# Replacements in a nanobody against a Crp/Fnr family regulator

The target, a bacterial Crp/Fnr family transcriptional regulator or one domain of it: MFQIATYENYPDGTVIFTEGSHGDWIYVVDEGSVEIFRTVNGKEIVVALMKEGEIFGEVAYITKGERTASARTVGDTVVGIIDRNFFDQEYNQLSDNFRMVLKTMASRLRAATDSLVKYQAGGDS

The starting nanobody, numbered sequentially along its chain: EVQLVESGGGLVQTGDSLRLSCAASGSSEPFLAMAWFRQAPGKQRELVARVLLEFFVYYADFAKVRFTISRDTAKQTVYLQMSSLRPEDTAVYYCAVRLRGIYYWGQGTQVTVSS

In silico complex, binder last:
Amino acid sequence: MFQIATYENYPDGTVIFTEGSHGDWIYVVDEGSVEIFRTVNGKEIVVALMKEGEIFGEVAYITKGERTASARTVGDTVVGIIDRNFFDQEYNQLSDNFRMVLKTMASRLRAATDSLVKYQAGGDS
Amino acid sequence: EVQLVESGGGLVQTGDSLRLSCAASGSSEPFLAMAWFRQAPGKQRELVARVLLEFFVYYADFAKVRFTISRDTAKQTVYLQMSSLRPEDTAVYYCAVRLRGIYYWGQGTQVTVSS
Repeated sequence: MFQIATYENYPDGTVIFTEGSHGDWIYVVDEGSVEIFRTVNGKEIVVALMKEGEIFGEVAYITKGERTASARTVGDTVVGIIDRNFFDQEYNQLSDNFRMVLKTMASRLRAATDSLVKYQAGGDS
Repeated sequence: EVQLVESGGGLVQTGDSLRLSCAASGSSEPFLAMAWFRQAPGKQRELVARVLLEFFVYYADFAKVRFTISRDTAKQTVYLQMSSLRPEDTAVYYCAVRLRGIYYWGQGTQVTVSS
């Protein structure tokens, strides 16, 4: 099982991380919800809602890149921060081929999200 | 109605092992989180270990090396394997589960570790 290093309790509306930042911590929603969003031309566009038991923040880890979106709590929320050393061990036990498949999926998700956000920002402006 | 039945406590000596069990019933939905807490005389109740779904586990610092939490989702049962027990582990151990933001508690099982 993944080990949770610590829990963090956040009030409603707390930004956990921002798109473009240099963090790759992985979180799990323990209680409450987290929305994943992008900001285009001052407009916030929600691209996902993470519910209890769902992980988030993994894309930056997998791609070795910046945060691709921002994360904000919806309601009072408790998140677990997944232990980095344990997650590295699990990830590095995968074959090179399977890590490549995961990177491909993460890149495709980023590209699909970019297209959705452009459409919604253009459609609503 | 949610019911929790703890078992496996007792009087043991320093260095011994114990396995606690907690059977949860009264819900057709799986419990999202299952945990063990303990309370020593004159102290506040403290988290020992917690399992979220079947994929995430948390241990308090004192438990990380010597205790192992596990669950059997089909039986709706959570276990705490305690090894290398010390007198400071003496406490009432409580099972807890969470369903839709509400915590439910067992009656507790006494663990006493003599020197």

Every structure and binding outcome here came from prediction, not from measurement.

## L32Y + Y58F

Predicted binding was weaker than for the starting design, which remained the reference. In CDR1, L32 had rested against target E52; tyrosine kept that contact and added hydrogen bonds to the backbone of target V29, D30 and G53. In CDR2, F58 lay against target I4 and Y7, as Y58 had. These contacts did not explain the decline.

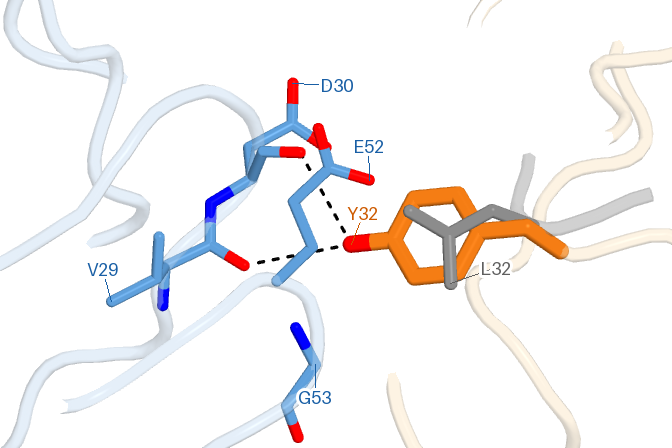
L32Y beside target V29, D30, E52 and G53, with the old side chain gray, the new one orange and target residues blue. These views use one predicted model apiece and draw its polar contacts as dashes; the description keeps to bonds found in a majority of the models.

## L53W + R98I

Computed binding fell sharply, and the variant could not be placed reliably on the target. Binder L53 had touched target G53, while R98 in CDR3 had formed salt bridges with target D30 and E31. Isoleucine cannot pair with those acids, and tryptophan may have been too bulky.

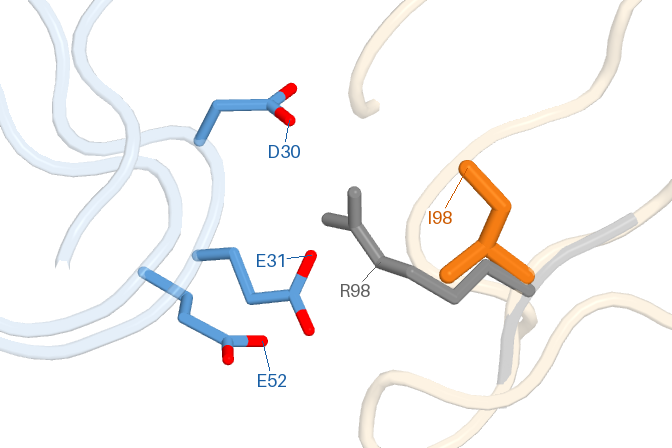
R98I laid onto the reference pose, near target D30, E31 and E52.

## F55N + F56L

This variant scored far below the reference, with no dependable binding geometry. Binder F55 had hydrogen-bonded to target F2 through the backbone, while F56 nestled among target F2, I4, V28, I55 and I82. Leucine may have filled that hydrophobic patch less well, though asparagine could also have contributed.

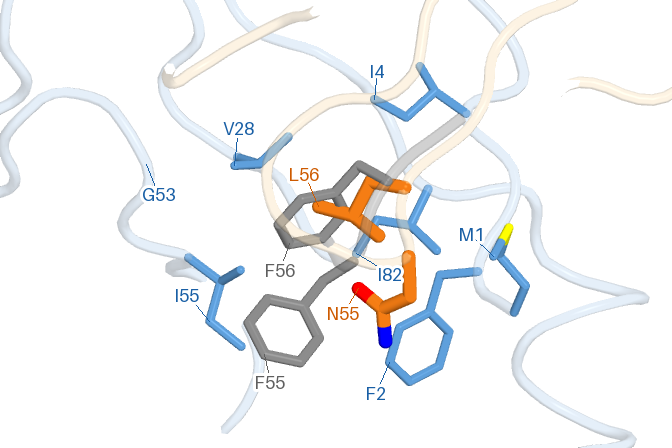
F55N and F56L with target M1, F2, I4, V28, G53, I55 and I82.

## V57F + Y58M

Predicted binding was much weaker, and the pose became uncertain. Binder V57 had touched target M1 and Q3 and made backbone hydrogen bonds with F2 and I4. Valine favors the extended shape such pairing needs. Phenylalanine may have disturbed it, while methionine removed the ring lying against target I4 and Y7.

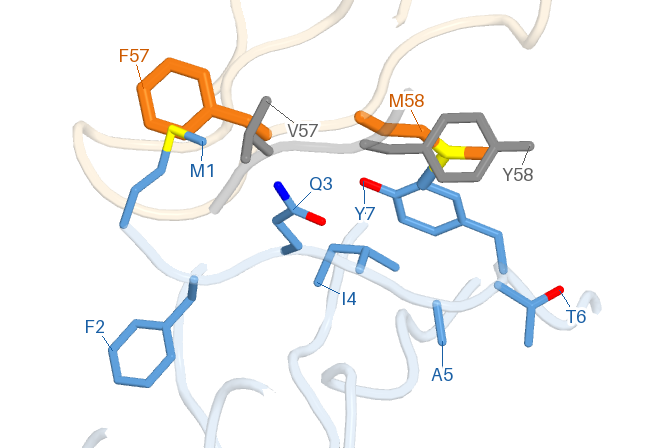
V57F and Y58M along target residues M1 to Y7.

## E54L + Y103R

Computed binding went down. Binder position 54 only grazed target M1 before and after, as did position 103 with target E31. Arginine thus gained no salt bridge from the nearby acid, but the contacts left the loss unexplained.

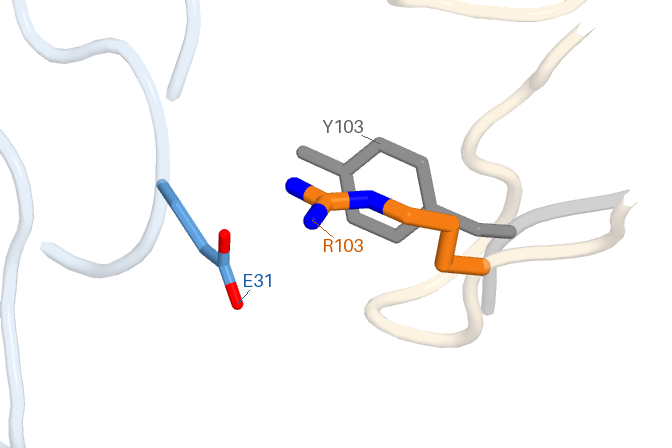
Y103R near target E31.

## F56V + Y58F

The variant was predicted to bind far more weakly and had no reliable pose. Y58F had been compatible with a defined pose alongside L32Y, so suspicion fell mainly on valine, probably too short to cover the target patch beneath binder F56.

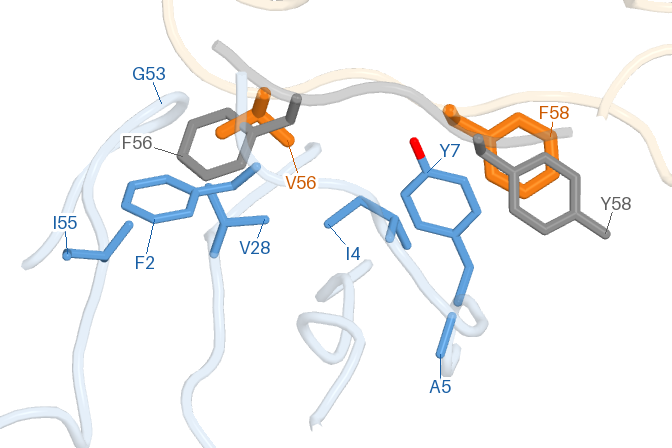
F56V and Y58F with target F2, I4, A5, Y7, V28, G53 and I55.

## R50S + F55H

Predicted binding was stronger, and this variant became the reference. In CDR2, R50 gave up its salt bridge with target D30, and the smaller serine hydrogen-bonded to target Y7 instead. Binder H55 preserved the backbone bond to target F2. That salt bridge was apparently dispensable, although neither replacement could be credited alone.

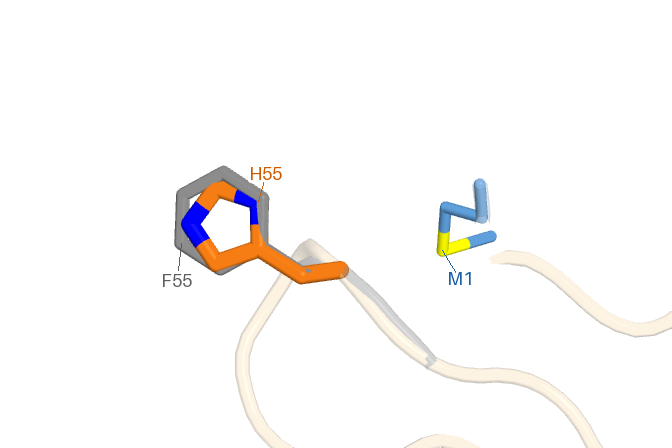
F55H beside target M1.

## Y58G + R98F

Computed binding dropped steeply, leaving no trustworthy pose. Glycine removed the binder side chain that had covered target I4 and Y7. Phenylalanine could reproduce neither R98's salt bridges nor its hydrogen bond to the backbone of target D30. Either loss might have sufficed.

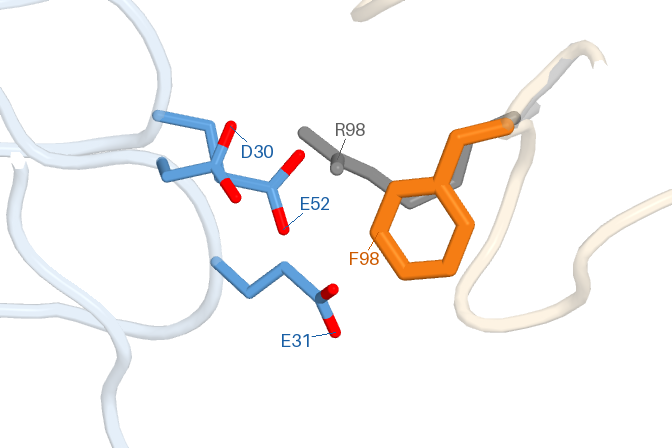
R98F laid onto the reference pose, near target D30, E31 and E52.

## E54F + F56Y

The pair scored far below the reference, and its placement was unresolved. Binder E54 had scarcely reached target M1. Tyrosine at 56 kept the ring but added a hydroxyl, which the hydrophobic target patch may have accommodated poorly. An effect of the bulky F54 could not be excluded.

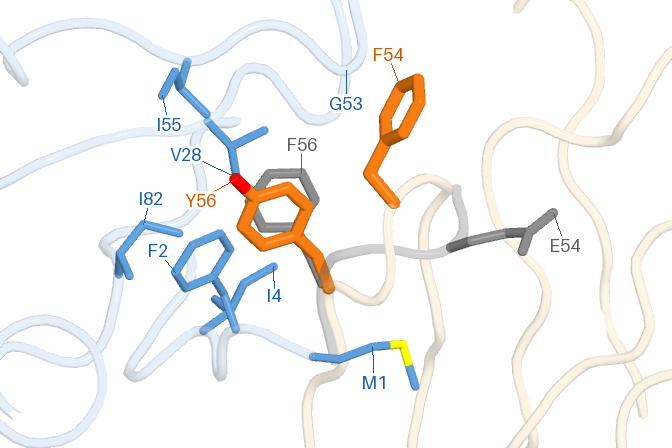
E54F and F56Y laid onto the reference pose, with target M1, F2, I4, V28, G53, I55 and I82.

## Y58R + R98K

Predicted binding weakened greatly, with no well-defined complex. Lysine kept the charge facing target D30 and E31 but lacked arginine's broad, hydrogen-bonding guanidinium group. Charge alone may have been insufficient, though the binder also traded an aromatic ring for a charged chain against target I4 and Y7.

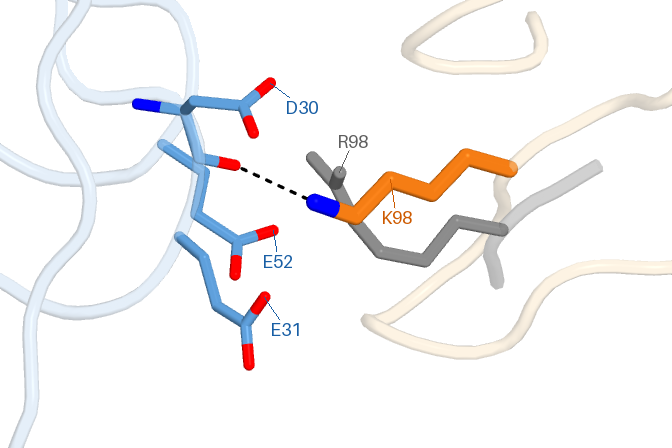
R98K near target D30, E31 and E52.

## S50D + Y58Q

Computed binding went far down, and no convincing pose emerged. Binder S50 and Y58 had both engaged target Y7. Aspartate put a negative charge where arginine had once reached target D30, possibly causing repulsion, while glutamine offered no ring for packing.

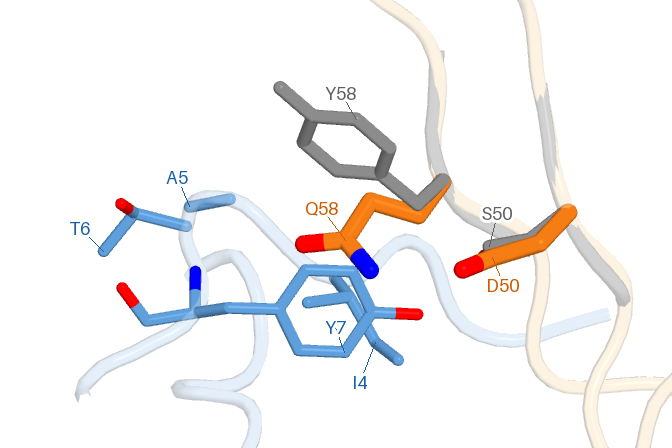
S50D and Y58Q laid onto the reference pose, with target I4, A5, T6 and Y7.

## L52F + V57W

This variant was predicted to bind much more weakly, without a settled orientation. Binder L52 had leaned on target V28, and V57 had paired with the target's N-terminal backbone. Both replacements added bulk where the fit may already have been close.

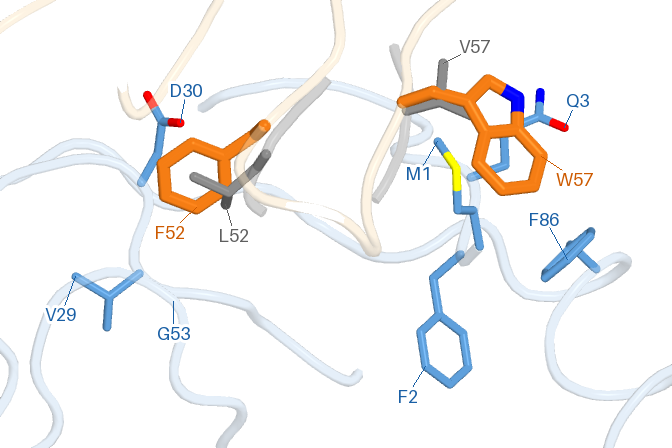
L52F and V57W with target M1, F2, Q3, V29, D30, G53 and F86.

## L32I + Y103H

Computed binding went up, making this the new reference. Binder I32 touched target E52 as leucine had. Y103 had by now been hydrogen-bonding to target E31 and packing against it; histidine kept just the hydrogen bond. Elsewhere, binder V51 lost its packing on target M1, and R98 its salt bridge with target E31. The contacts offered no clear reason for the gain.

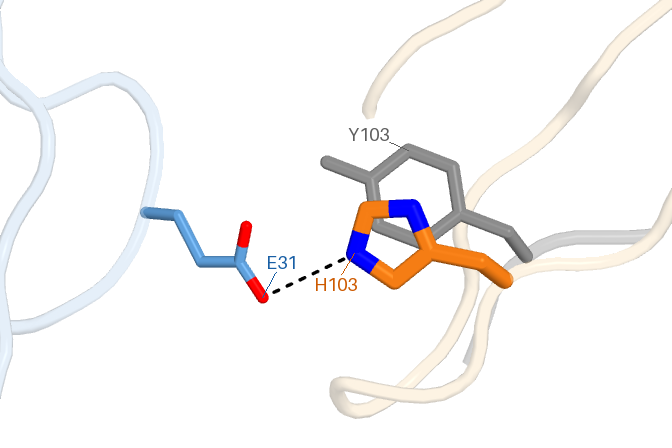
Y103H beside target E31.

## V57A + R98H

Predicted binding was far weaker, and the pose was in doubt. Alanine offered less surface to target M1 and Q3 and favors an extended backbone less than valine does. Histidine, shorter than arginine and mostly neutral, was unlikely to maintain the salt bridge with target D30.

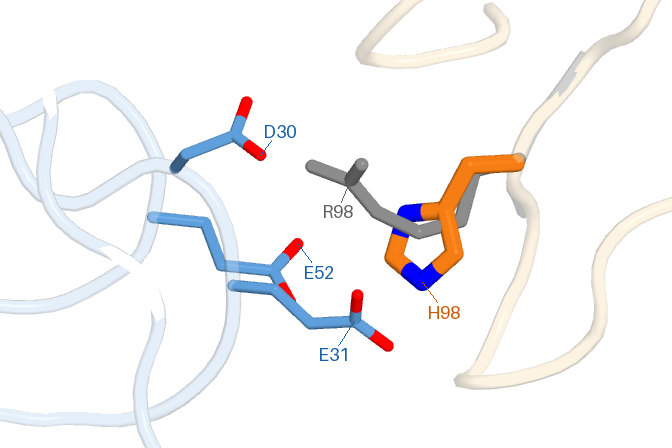
R98H laid onto the reference pose, near target D30, E31 and E52.

## Y58R + R98S

The variant scored far below the reference and found no reliable placement. Binder Y58 had been covering target I4, A5 and Y7, and serine at 98 was too short and uncharged to stand in for arginine. Because Y58R was again paired with a loss of R98, their effects remained entangled.

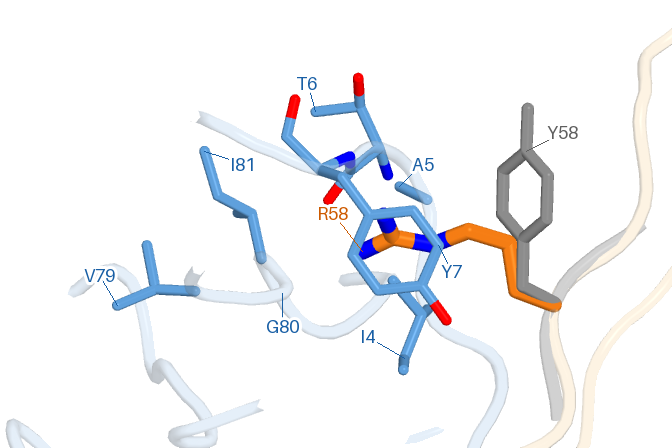
Y58R laid onto the reference pose, with target I4, A5, T6, Y7, V79, G80 and I81.

## I32S + V51Y

This variant was predicted to bind more tightly and became the reference. Binder S32 replaced nonpolar contact with a hydrogen bond to target E52, a plausible better match for an acid. Y51 packed against target M1, which valine had hardly reached. Binder R98 regained its salt bridge with target E31, while L52 and L53 lost contact with target G53. Either replacement, or both, could have helped.

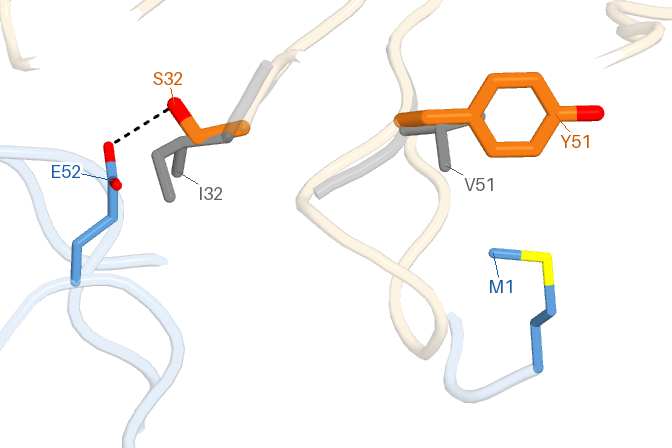
I32S and V51Y with target M1 and E52.

## R98W + G101D

Computed binding fell heavily, with no credible pose, so the reference stood. Binder R98 had been forming salt bridges with target D30, E31 and E52, which tryptophan could not supply. Binder G101 had only skimmed target E31, and aspartate there may have been repelled.

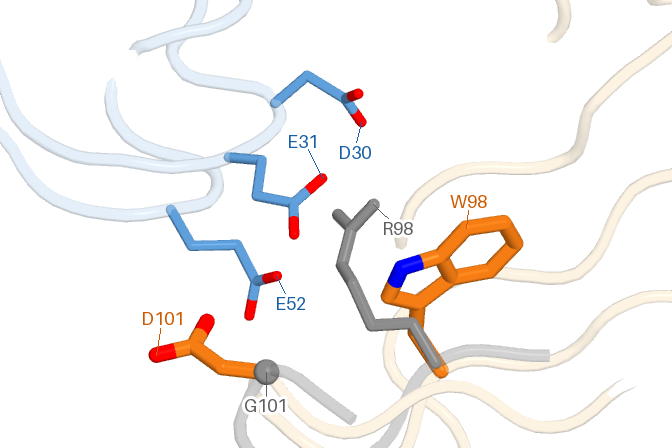
R98W and G101D laid onto the reference pose, near target D30, E31 and E52.

## The final design and what the target favors

The best design carried L32S + R50S + V51Y + F55H + Y103H: EVQLVESGGGLVQTGDSLRLSCAASGSSEPFSAMAWFRQAPGKQRELVASYLLEHFVYYADFAKVRFTISRDTAKQTVYLQMSSLRPEDTAVYYCAVRLRGIHYWGQGTQVTVSS

Its predicted binding was far stronger than that of the starting nanobody, and its interface was modelled with confidence.

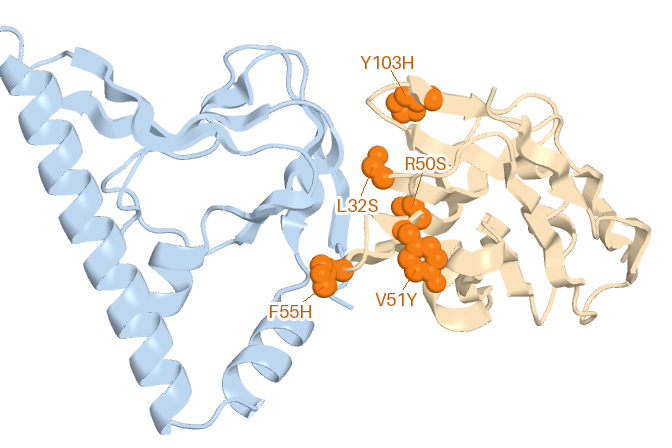
The final complex, with the target pale blue, the binder pale orange and side chains that differ from the start as orange spheres.

The predictions favored a conserved core in CDR2: phenylalanine at 56 on the target's hydrophobic patch, valine at 57 pairing with the backbone of target F2 and I4, and tyrosine at 58 over target I4, A5 and Y7. In CDR3 they favored arginine at 98, facing target D30, E31 and E52. Every variant that altered binder position 56, 57 or 98 lost its defined pose, as did every one with a nonaromatic residue at 58, though each carried another replacement too.

Predicted gains came around this core, with serines at binder positions 32 and 50 bonding to target E52 and Y7, tyrosine at 51 against target M1, and histidines at 55 and 103. The predictions argued against shrinking F56 or making it more polar, resizing V57, enlarging binder L52 or L53, replacing R98 even with lysine, and adding negative charge near the target's acids.